# Reading the interface of a thioredoxin minibinder

The starting design is an 88-residue minibinder that rests mainly its third helix against bacterial thioredoxin. All structures and binding effects described here are computed, not measured.

Target sequence: MIELTKENFEQEVHQSKGVTFVDFWSDGCVPCKQLMPDVHAMAERHAGKAKFCSFNIDGARRVAMKEQVLGLPTMLIYIDGERKDSVTGSDLTINQIEEMVKKYI

Starting design: QSSKFSLKAFDEVIERWEKLVKKLSEENARQFRKIFEIAKKYRSEEIFKALEGAEYMFSPDDEDARMLIEQLRKFLKKFIEREKKKNQ

On binder helix 3, Y56 packs against target G28, C29, P31 and L72, while G53 shares a backbone hydrogen bond with target L72. Helix 2 leans on target M65 and L70. Mutations always refer to the binder, and each mutant is built from and compared with the reference, the best design so far.

## M57I and F58Y

Problem: M57 in helix 3 packs against target I57 and V69 through L72; loop residue F58 grazes target R61. Would M57I with F58Y be worth keeping?

Solution: Yes, predicted binding improves, and this becomes the reference. The pose shifts: binder I57 reaches target M65, and binder D61 and E63 form salt bridges with target R62. These may explain the gain, though neither mutation is tested alone.

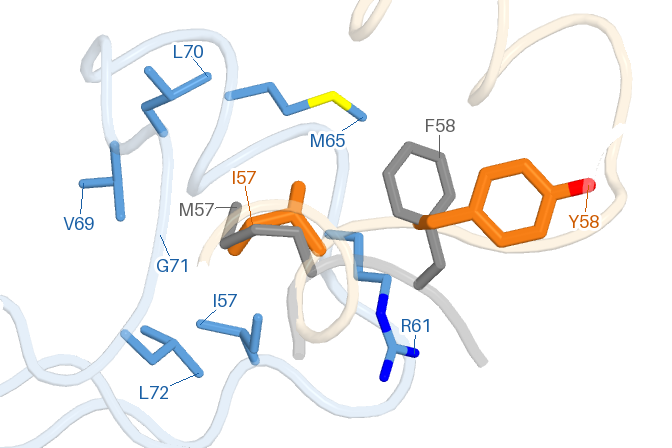
M57I and F58Y near target R61, M65 and L70, with old side chains gray, new ones orange and target residues blue. Dashes in these pictures mark polar contacts in a single prediction; the description keeps to bonds found in a majority of the models.

## A50Y

Problem: A50 in helix 3 just brushes target L70. Is A50Y deleterious?

Solution: Yes, severely so in the prediction, and no reliable pose emerges. There is probably no room for a ring.

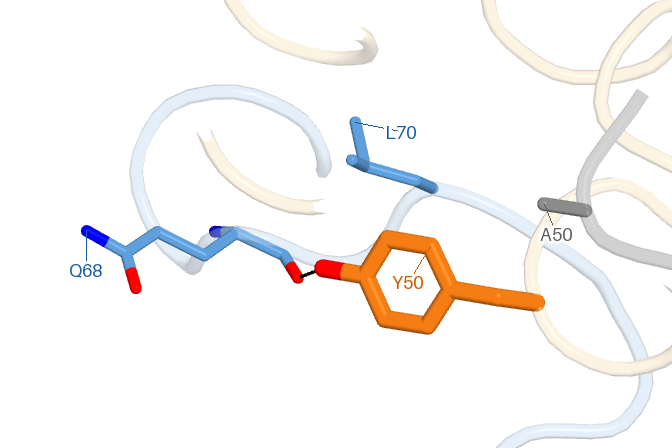
A50Y beside target Q68 and L70.

## D64Q

Problem: D64 in helix 4 forms a salt bridge with target R62. Would D64Q make a stronger or weaker candidate?

Solution: Weaker, the prediction suggests. Glutamine still packs against that arginine, so the missing charge is the likely cost.

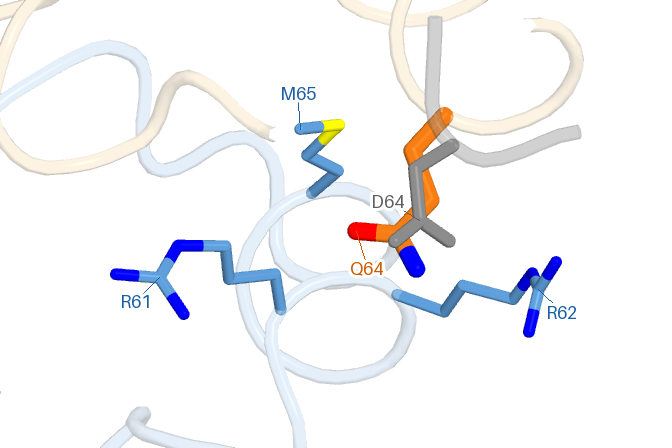
D64Q with target R61, R62 and M65.

## A50L and A54E

Problem: Both helix 3 alanines lightly touch target L70. What do A50L and A54E do to affinity?

Solution: They sharply lower predicted affinity, leaving no dependable pose. Either larger side chain could crowd the target loop.

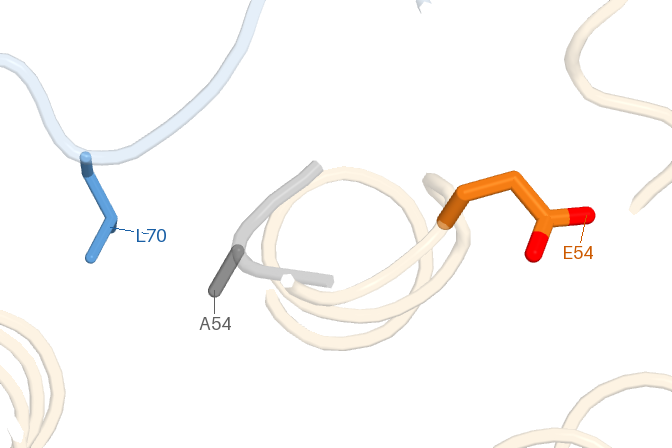
A54E near target L70, with the mutant laid onto the reference pose.

## E52F and D61L

Problem: E52 in helix 3 grazes target S90, and loop residue D61 pairs with target R62. Say we introduce E52F and D61L: gain, loss or no real change?

Solution: A predicted loss. Phenylalanine packs against target S90, but leucine finds no steady partner. The lost salt bridge may outweigh the added packing.

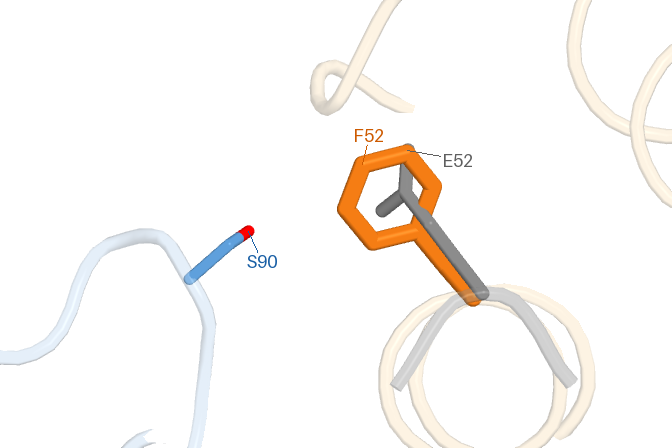
E52F beside target S90.

## A54S and D64E

Problem: Binder A54 brushes target L70 and G71, while binder D64 pairs with target R62. Would A54S with D64E be worth adopting?

Solution: Yes, modelled binding improves, making this the reference. Serine hydrogen-bonds to the backbone of target L70, glutamate keeps the salt bridge, and binder G53 regains its starting backbone bond. Either mutation could be responsible.

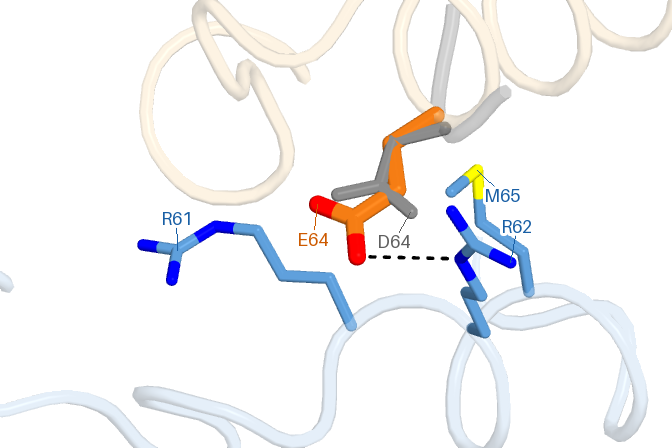
D64E with target R61, R62 and M65.

## Y56R and L68S

Problem: Binder Y56 covers target G28, C29 and L72; L68 in helix 4 rests on target M65. Are Y56R and L68S deleterious together?

Solution: Yes, computed binding declines. Arginine finds a backbone hydrogen bond at target L72, but serine hardly reaches target M65. Losing either the ring or the leucine may weaken nonpolar packing.

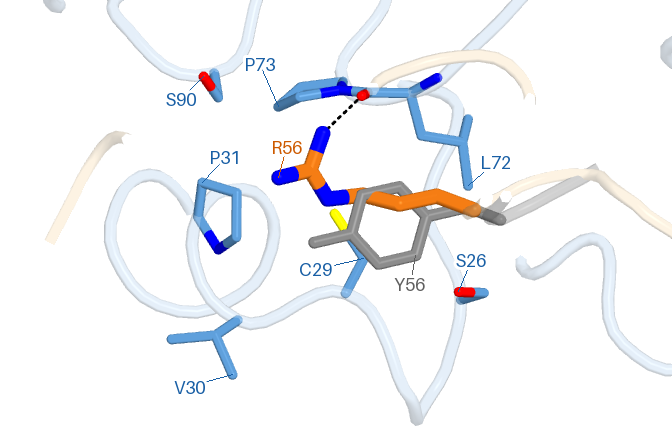
Y56R among target C29, P31 and L72.

## S54T and F75V

Problem: Binder S54 bonds to the backbone of target L70, and F75 in helix 4 packs against that leucine. Is the S54T, F75V mutant stronger or weaker?

Solution: Much weaker, by prediction. Threonine keeps the hydrogen bond, whereas valine loses steady contact. That points toward F75V without clearing S54T.

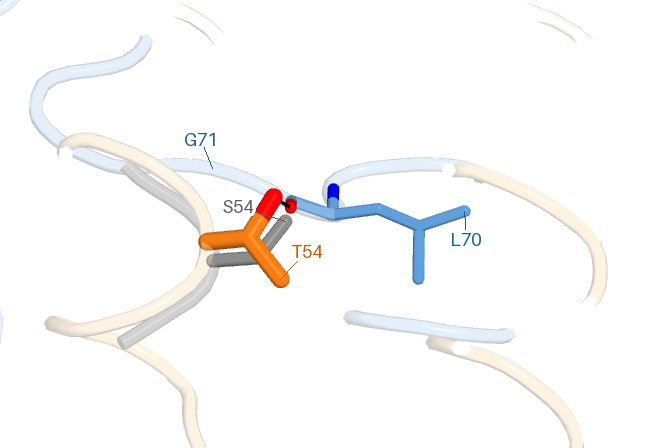
S54T beside target L70 and G71.

## K49L and E63Y

Problem: K49 in helix 3 forms a salt bridge with target D91, as E63 in helix 4 does with target R62. What do K49L and E63Y do to affinity?

Solution: They lower predicted affinity. Both new residues pack against the same partners without pairing charges, and either lost bridge might matter.

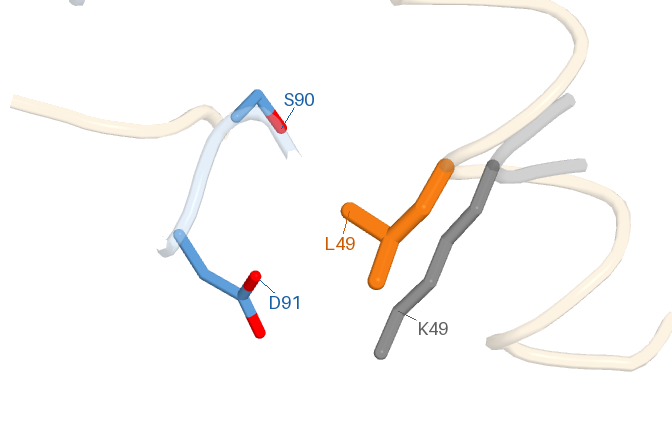
K49L near target S90 and D91.

## E52T and E64F

Problem: Binder E52 now hydrogen-bonds to target S90, and binder E64 pairs with target R62. With E52T and E64F, is there gain, loss or little change?

Solution: A computed loss. Threonine only skims its partner, and phenylalanine moves to target R61 and M65. That packing apparently cannot replace the polar interactions.

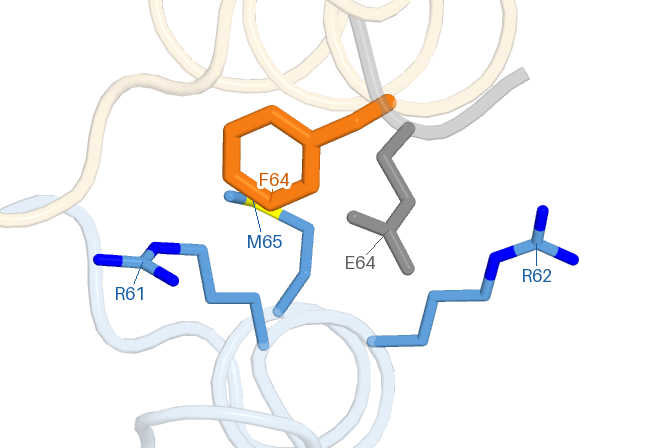
E64F with target R61, R62 and M65.

## K49R and I57K

Problem: Binder K49 pairs with target D91, and binder I57 nestles among target M65, L70, G71 and L72. Would K49R with I57K be worth keeping?

Solution: No, predicted binding falls steeply, and the pose is uncertain. K49R preserves charge, so lysine in a nonpolar site is the likelier cause.

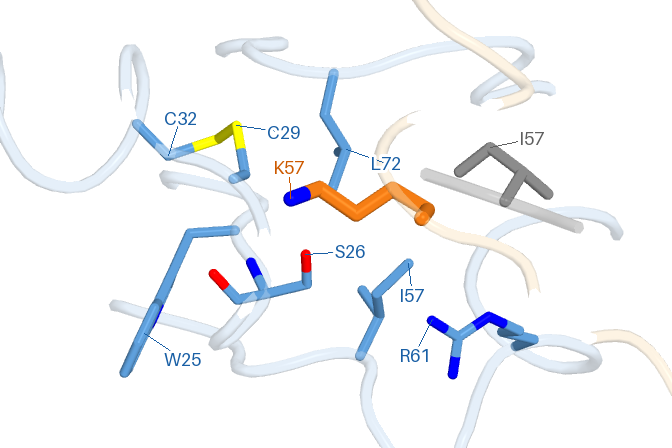
I57K near target I57, R61 and L72, with the mutant laid onto the reference pose.

## L72V

Problem: The binder's own L72, in helix 4, contacts target L70. Is L72V deleterious?

Solution: Yes, the expected loss is large, with no trustworthy pose. Valine may reach too short a distance or suit the helix poorly.

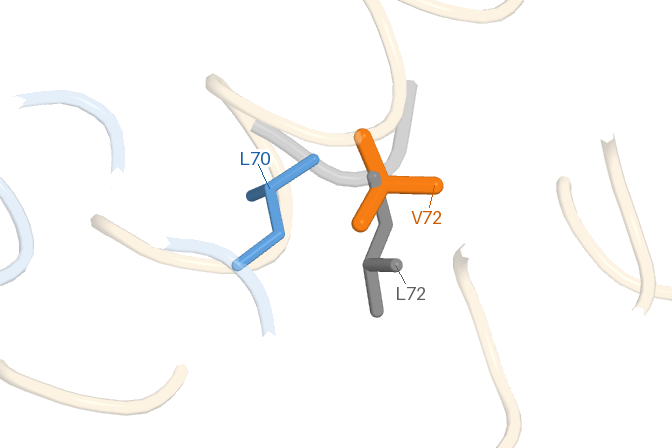
Binder L72V beside target L70.

## I57H

Problem: Binder I57 lies against target M65 and L70 through L72. Would I57H make a stronger or weaker candidate?

Solution: Far weaker, as modelled. Histidine bonds to the backbone of target V69 but leaves target G71 and L72, and binder G53 loses its backbone bond. A polar ring seems a poor fit.

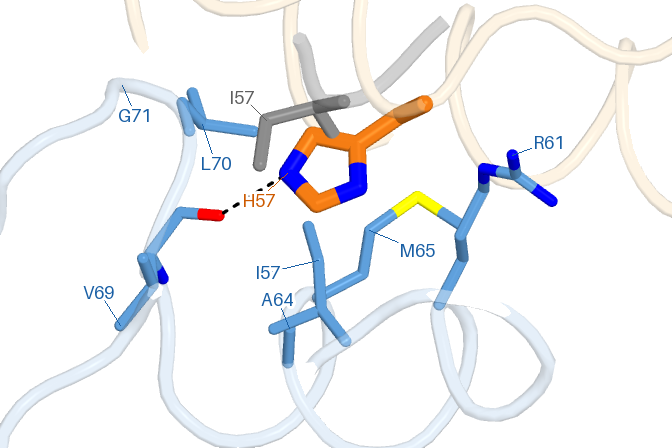
I57H among target M65, V69 and L70.

## E63Y

Problem: Binder E63 forms a salt bridge with target R62. What does E63Y alone do to affinity?

Solution: It leaves predicted affinity about unchanged, and the reference stays. Tyrosine keeps the packing, so this bridge appears dispensable, implicating K49L in the earlier paired loss.

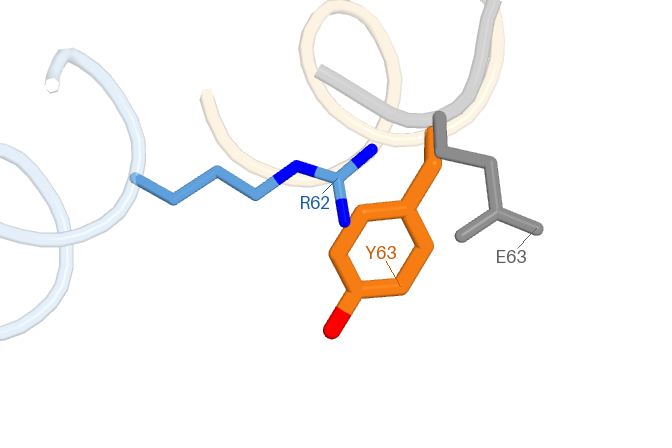
E63Y beside target R62.

## I57W and M67D

Problem: Binder I57 touches target M65 and the L70 loop; M67 in helix 4 touches target R62 and M65. Say we introduce I57W and M67D: gain, loss or no change?

Solution: A large predicted loss, without a convincing pose. Tryptophan may be too bulky, or aspartate may forfeit methionine's packing.

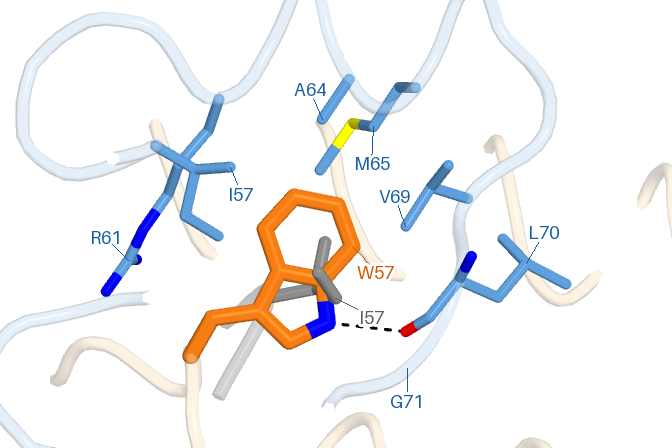
I57W among target R61, M65 and L70.

## Q71L

Problem: Q71 in helix 4 hydrogen-bonds to the backbone of target M65. Would Q71L be worth adopting?

Solution: Yes, predicted binding improves greatly, and this becomes the reference. Leucine packs against target M65, Q68 and L70. Covering this largely nonpolar patch is probably worth more than the hydrogen bond.

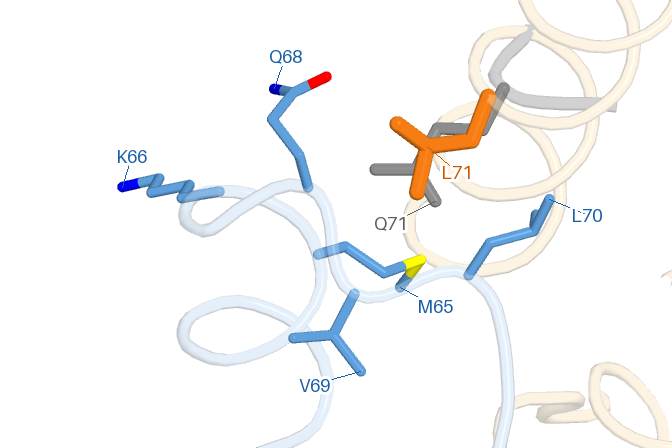
Q71L with target M65, Q68 and L70.

## G53S and I57F

Problem: Binder G53 bonds to the backbone of target L72, which binder I57 also touches. Are G53S and I57F deleterious together?

Solution: Yes, computed binding declines. Serine meets target G71 and phenylalanine packs widely, but binder S54 loses its hydrogen bond. Added bulk at either position may displace the helix.

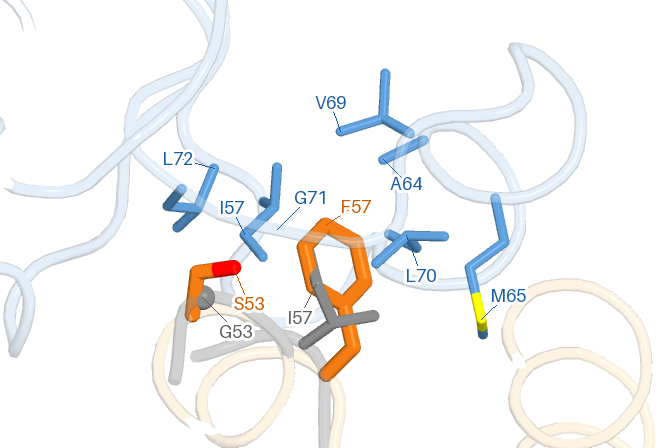
G53S and I57F near target M65, L70, G71 and L72.

## What this target wants

The best design carries A54S, M57I, F58Y, D64E and Q71L. It has a confidently modelled interface and is predicted to bind far better than the start.

Final design: QSSKFSLKAFDEVIERWEKLVKKLSEENARQFRKIFEIAKKYRSEEIFKALEGSEYIYSPDDEEARMLIELLRKFLKKFIEREKKKNQ

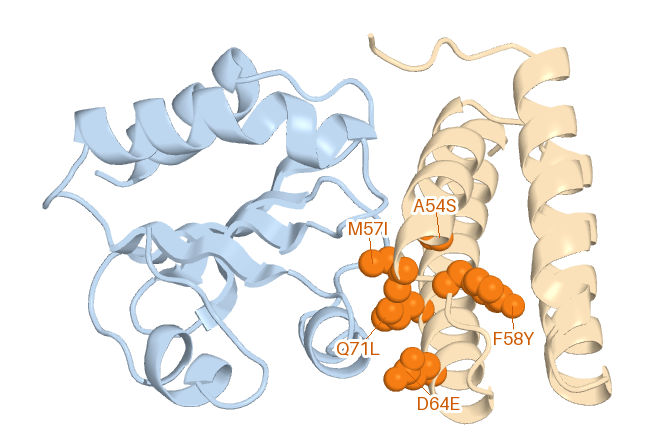
The final complex, with the target pale blue, the binder pale orange and side chains that differ from the start as orange spheres.

The predictions favor nonpolar cover over target M65 and L70, supplied by binder I57, M67, L71, L72 and F75, with the clearest evidence for the two leucines. Along the target loop, they favor small binder residues, A50, G53 and S54, the last two making hydrogen bonds to its backbone. Binder Y56 stays beside target C29.

Around this core, they favor an acidic residue at binder position 64 facing target R62, and probably a positive one at 49 facing target D91. Binder E52 and D61 may also help, while position 63 tolerates tyrosine. They argue against bulk at binder position 50, charged or ring-bearing residues at 57, and shortening the nonpolar side chains of helix 4, though several of these cautions rest on paired mutations.